# Side-chain swaps in a minibinder against a DUF1566 protein

The target is a DUF1566 domain-containing protein from Comamonadaceae.

Target sequence: MNADKPNILVPAEHGAPFEGGFYGGQIRIGEGIFAVVWAPKADGDIKGLWLPSYTQMPNTDSFYDSMANTVAMAAAGSPIAQQALAAEIAGHKDWCIPARDVLELGYRYLKPTDEENYAYEDGENTSSVPAGDAYTEALPAQTSVEAFRKGGAEAFEEAWYWSSTQASSYRAWLQYFYYGHQSNISKKFEGRARLVRLIQLNA

Starting binder: MEELLEAVRDAAKLHLGAFPKAKTVEIEVRKKPGYYEIEARADGGPPWIFVADLEKNTLRLVKAAPRPKQ

Co-folded model of the target and the binder:
């Protein structure tokens, strides 16, 4: 991570090629603002257990700090986090598992289908820049980015995706990329994740 | 809590989240050598099938039927 970033121009639209993947919006982490980069699907989709035990993890409760959560998970023996940290994709080695609010941006802006959303208070995102309102049945709409629309080469699967955010000693947060439903489930579920990297912008 | 009941609850939670408008949900648990199959169906449709390994206490989704358009 660069400690002093010059003016980095982000694409106008989510899903545009950017920094070894696809632009995924902006997230606040502490005092910094970070651009989200979704890994190309071919290399960036992985599967595994969140953790092979039911241990209350330190430093994995953040809804927004994807790398801190992922590093803590990997140190504790998380198979999916160890895969994430071992990945080299598009010449980069700083990939991680999206925290809950980073994963939410994938659904909000790169939703693969035109189905209505799960509108029971899911989707609110106070970590993103701009902040995101809870879903309505109509919003978010299906992405206009052809590669990410259902059937496209980069489309999110209509499946549950792990976040790197712990919900309890037994459970971690995940999101369903058909309706947008955010839920939590046993850490011992062999789930999928799509990797991200975070690039600090001038805050 | 018994590991099988927890696996069934988690399978149901994942399945219900994928079929929130289902009027009926059927869950069948089948004992196999060394693991359990948990089959869930919404409104008599095609199944989602999970494998629960109770020695490792892990759950895996091995079949997810295509979703009908709402």
């Amino acid at each position: 991570m660069n400690a002093d970033k010059p003016n980095i121009l982000v694409p106008a639209e989510h899903g545009a090629p950017f920094e070894g993947g696809f632009y995924g919006g902006q997230i606040r982490i502490g005092e910094g603002i970070f651009a989200v980069v979704w890994a190309p699907k071919a290399d960036g989709d992985i599967k595994g257990l969140w953790l092979p035990s039911y241990t209350q993890m330190p430093n994995t409760d953040s809804f927004y700090d994807s790398m801190a959560n992922t590093v803590a998970m990997a140190a504790a023996g998380s198979p999916i986090a160890q895969q994430a940290l071992a990945a080299e994709i598009a010449g980069h080695k700083d990939w991680c598992i999206p925290a809950r609010d980073v994963l939410e941006l994938g659904y909000r802006y790169l939703k693969p289908t035109d189905e209505e959303n799960y509108a029971y208070e899911d989707g609110e995102n106070t970590s993103s820049v701009p902040a995101g309102d809870a879903y309505t049945e109509a919003l978010p709409a299906q992405t206009s980015v052809e590669a990410f629309r259902k059937g496209g080469a980069e489309a999110f699967e209509e499946a549950w995706y792990w976040s790197s955010t712990q919900a309890s000693s037994y459970r971690a947060w995940l999101q369903y990329f058909y309706y947008g439903h955010q839920s939590n489930i046993s850490k011992k579920f062999e789930g999928r994740a799509r990797l991200v990297r975070l690039i600090q912008l001038n805050a | 809590m018994e590991e099988l009941l927890e696996a069934v609850r988690d399978a149901a939670k994942l399945h219900l989240g994928a079929f929130p408008k289902a009027k009926t949900v059927e869950i069948e648990v089948r004992k196999k050598p060394g693991y359990y199959e948990i089959e869930a169906r919404a409104d008599g449709g095609p199944p989602w099938i999970f494998v629960a390994d109770l020695e490792k206490n892990t759950l895996r989704l091995v079949k997810a039927a295509p979703r009908p358009k709402q």

All structures and outcomes described here are computed predictions, and no binding was measured.

1. D10A + R60L alters the binder's first helix and fourth strand. Asp10 forms a salt bridge with target Arg171 and rests on Ile185, while Arg60 lies against target Glu190. The modelled interaction gets much weaker, so the starting design remains the incumbent. No reliable pose emerges. Both swaps remove a charge beside an opposite one, and either could be responsible.

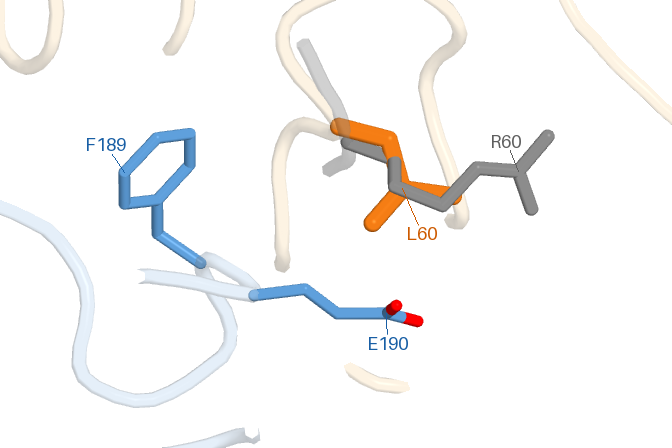
R60L overlaid on the earlier pose near Phe189 and Glu190, with the old side chain gray, the new one orange and target residues blue. Here and below, any dashes link polar atoms that lie close in one sampled model; the text goes by what most predictions agree on, which may be fewer bonds.

2. R67K + Q70R changes the binder's tail, where Arg67 contacts target Tyr178 and Tyr179, and both Arg67 and Gln70 hydrogen-bond to Tyr179. The variant underperforms in silico and is dropped. Lys67 lies against Tyr176 and Tyr178, Arg70 only grazes target Glu115, and binder Asp10 leaves Ile185. Losing the bonds to Tyr179 is a plausible cause.

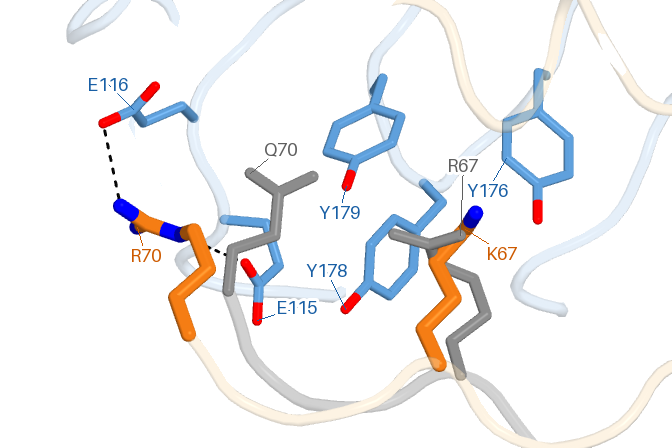
R67K + Q70R with target Glu115, Glu116, Tyr176, Tyr178 and Tyr179.

3. P20V + W48L replaces a loop proline touching target Tyr118 and Tyr179, and a third-strand tryptophan touching target Trp160 and Tyr176. By the model, this binder is far less likely to bind, and its placement is uncertain. Valine lacks proline's backbone constraint and leucine lacks tryptophan's broad ring, but this step cannot separate the two.

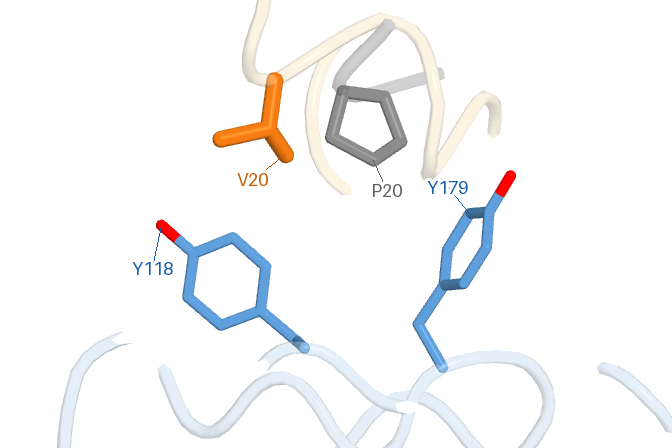
P20V overlaid on the earlier pose beside target Tyr118 and Tyr179.

4. P20L + R67Q changes the same proline along with Arg67, the tail's contact with target Tyr178 and Tyr179. The pair is expected to reduce affinity sharply and is discarded. The model settles on no pose, perhaps because both swaps disturb the packing around Tyr179.

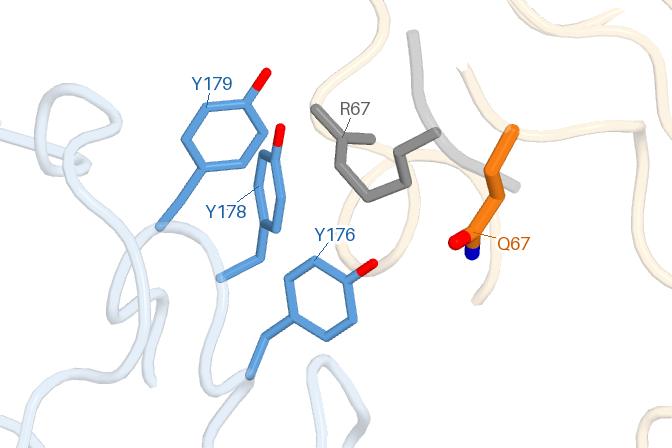
R67Q overlaid on the earlier pose near target Tyr176, Tyr178 and Tyr179.

5. R60Q + L61E alters neighbours on the fourth strand that lean on target Glu190 and Phe189, respectively. The design badly underperforms the incumbent in silico, with no dependable pose. Removing a positive charge and adding a negative one near Glu190 may be unfavorable, as may trading a hydrophobic partner of Phe189 for an acid.

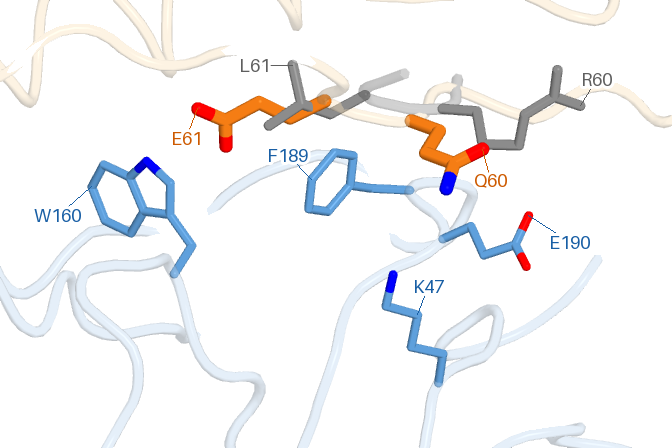
R60Q + L61E with target Lys47, Trp160, Phe189 and Glu190.

6. P66R replaces a tail proline that has no consistent contact with the target. The modelled interaction gets stronger, and the variant becomes the incumbent. Arg66 hydrogen-bonds to target Tyr176 and takes over the contact with Tyr178 from binder Arg67. Arginine probably suits these tyrosines because its long side chain can both donate hydrogen bonds and lie along a ring.

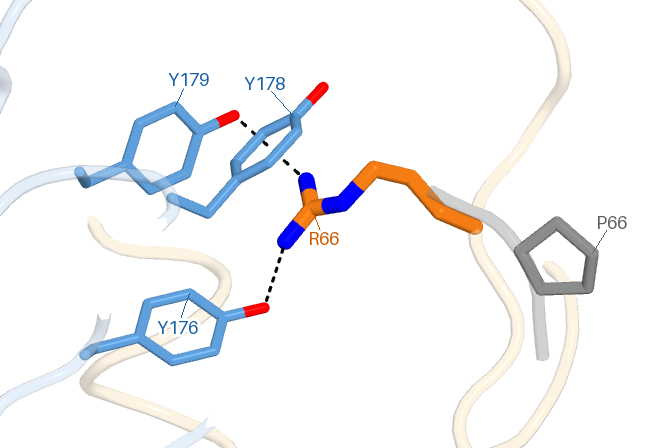
P66R among target Tyr176, Tyr178 and Tyr179.

7. G17A + K21L changes Gly17 in the first helix, whose backbone hydrogen-bonds to target His181, and Lys21 in the following loop, which now rests on target Tyr118. Together the swaps are expected to enhance affinity, and both are kept. Ala17 nestles against Trp160, Tyr176 and His181, while Leu21 stays on Tyr118. Binder Asp10 gains a bond to the backbone of target Ser186, though Glu6 and Lys13 lose some contacts. Added nonpolar surface against aromatic rings may explain the gain, which belongs to the pair.

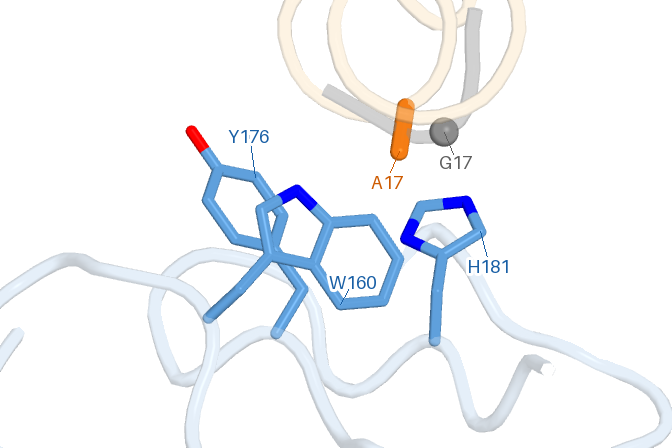
G17A beside target Trp160, Tyr176 and His181.

8. E6P + L59A replaces helical Glu6, salt-bridged to target Arg171, and strand residue Leu59, which touches target Phe189 and makes backbone hydrogen bonds with Lys188 and Glu190. Binding becomes far less likely by the model, and the incumbent stands. No trustworthy pose is found. Proline may distort the helix, while alanine could keep the backbone bonds but would cover little of Phe189.

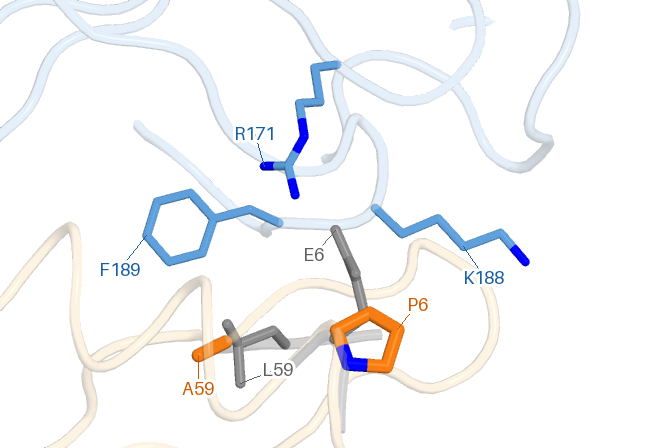
E6P + L59A overlaid on the earlier pose near target Arg171, Lys188 and Phe189.

9. P20F changes only the proline lying against target Tyr118 and Tyr179. The modelled interaction gets much weaker, and the binder cannot be placed with confidence. Since valine and leucine here also appeared in poorly scoring variants, the site seems to need proline's compact ring or rigid backbone more than general hydrophobicity.

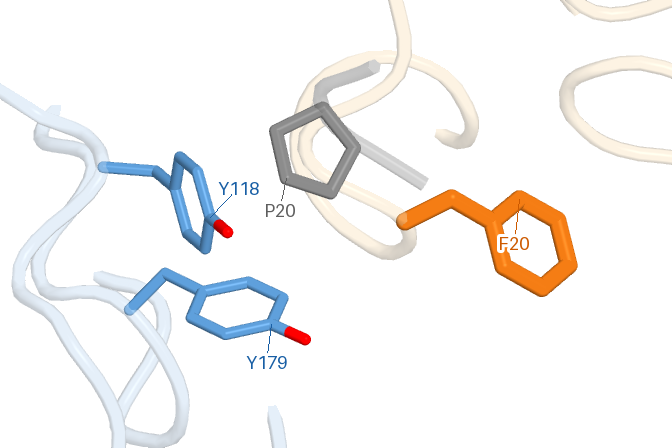
P20F overlaid on the earlier pose beside target Tyr118 and Tyr179.

10. E6D + A17L shortens the acid paired with target Arg171 and enlarges the residue touching target Trp160, Tyr176 and His181. This variant outperforms the incumbent in silico and replaces it. Asp6 makes no lasting contact, while Leu17 rests on Trp160 and His181 and bonds to the latter through its backbone. In the tail, Lys69 gains a salt bridge with target Glu115 and Arg66 regains its bond to Tyr176. Leucine may fill the aromatic surface better, though neither swap is tested alone.

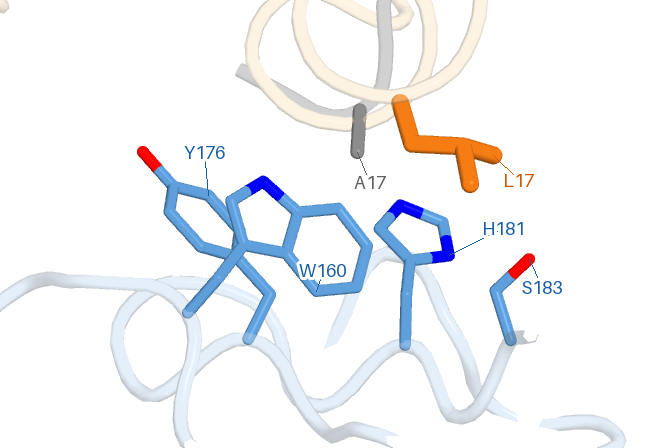
A17L with target Trp160, Tyr176, His181 and Ser183.

11. A18E puts an acid in place of the helical alanine that sits against target Tyr176. A large reduction in affinity is expected, and the swap is rejected. The pose becomes unreliable, possibly because a longer, charged side chain is hard to accommodate against that ring.

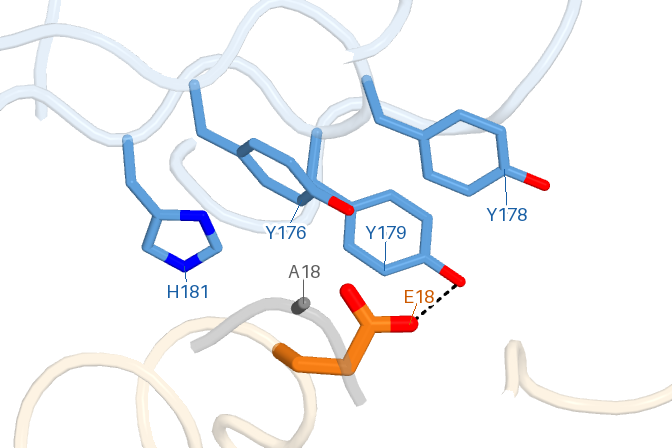
A18E near target Tyr176, Tyr178, Tyr179 and His181.

12. T58S removes a methyl group from the fourth-strand threonine that contacts target Leu49. The variant underperforms by a wide margin in silico. Ser58 merely brushes Leu49, Lys188 and Glu190, and binder Leu14 loses its backbone bond to target Trp160. Threonine's branch probably supplies packing and favors the strand conformation, though the contacts only partly explain so large a drop.

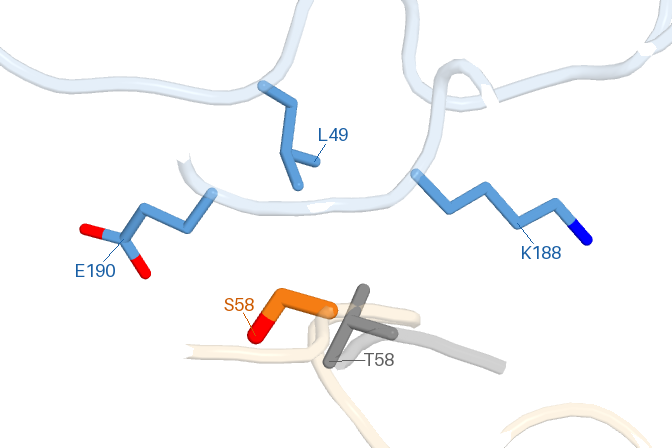
T58S with target Leu49, Lys188 and Glu190.

13. A18E + L21K combines the acid at the position facing target Tyr176 with a return to lysine at the position facing Tyr118. By the model, the result is much less likely to bind than the incumbent, and it has no convincing pose. A18E alone has a similar effect, so this step says little about the lysine.

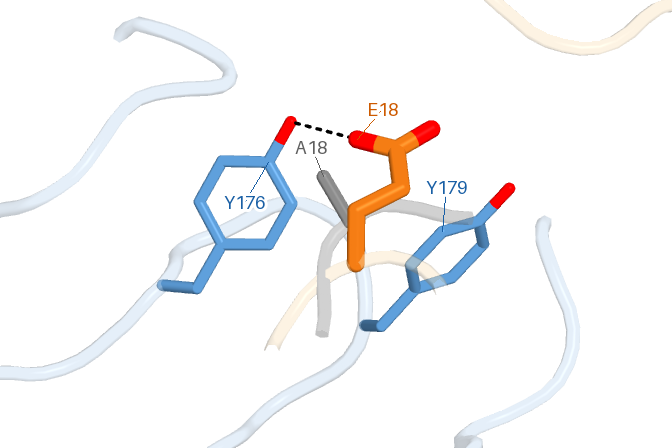
A18E beside target Tyr176 and Tyr179.

14. T58S + R60Q changes the strand residues touching target Leu49 and Glu190. The modelled interaction gets far weaker, and neither swap is retained. Both new residues make only glancing contact with Glu190, and the Leu49 contact is gone. This suggests a loosened strand, but T58S is damaging by itself, leaving the share of R60Q unknown.

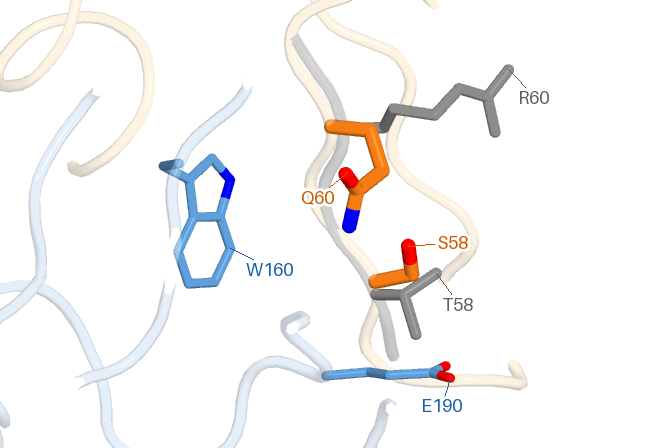
T58S + R60Q near target Trp160 and Glu190, with the old binder overlaid on the new pose.

15. L21K alone restores the original lysine where leucine rests on target Tyr118. It is expected to reduce affinity greatly, and no secure pose results. Leucine's nonpolar surface appears to suit that ring better. However, earlier designs dock with Lys21, which initially forms a salt bridge with target Glu116, so the penalty probably depends on the other swaps present.

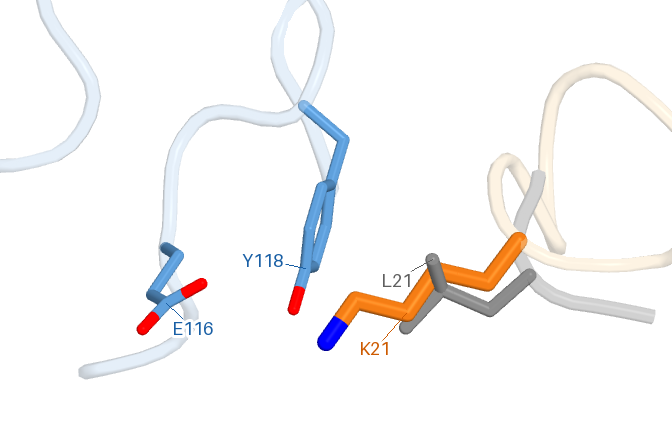
L21K overlaid on the earlier pose near target Glu116 and Tyr118.

The best design is the incumbent from step 10, which differs from the start by E6D + G17L + K21L + P66R. It far outperforms the starting binder in silico, and its interface is predicted with confidence.

Final binder: MEELLDAVRDAAKLHLLAFPLAKTVEIEVRKKPGYYEIEARADGGPPWIFVADLEKNTLRLVKAARRPKQ

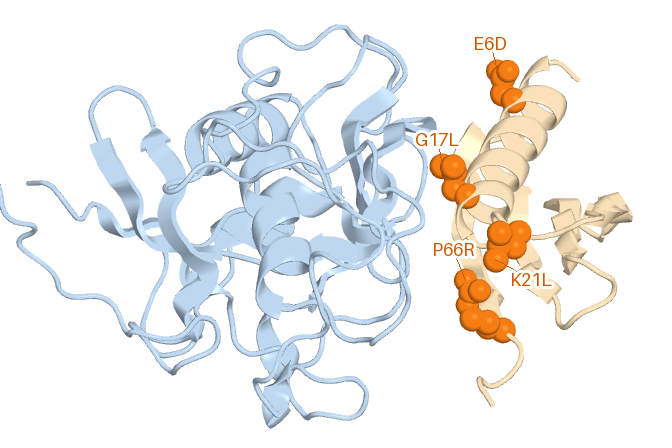
The final complex, with the target pale blue, the binder pale orange and side chains that differ from the start as orange spheres.

The predictions favor a binder that covers the target's aromatic residues with well-fitted, mostly nonpolar side chains. Binder Leu14, Leu17, Ala18 and Trp48 cover the patch formed by target Trp160, Tyr176 and His181, while Pro20 and Leu21 meet Tyr118. Along the fourth strand, Thr58 touches target Leu49, Leu59 pairs its backbone with Lys188 and Glu190, and Leu59 and Leu61 lie on Phe189.

Among charged residues, the model favors arginine at binder position 66, against target Tyr176 and Tyr178. The best design also keeps Asp10 paired with target Arg171, Arg60 beside Glu190, and Lys69 paired with Asp114 and Glu115, although none of these is tested alone.

The clearest swaps to avoid, each costly by itself in the model, are phenylalanine at binder position 20, glutamate at 18, serine at 58 and, in the final context, lysine at 21.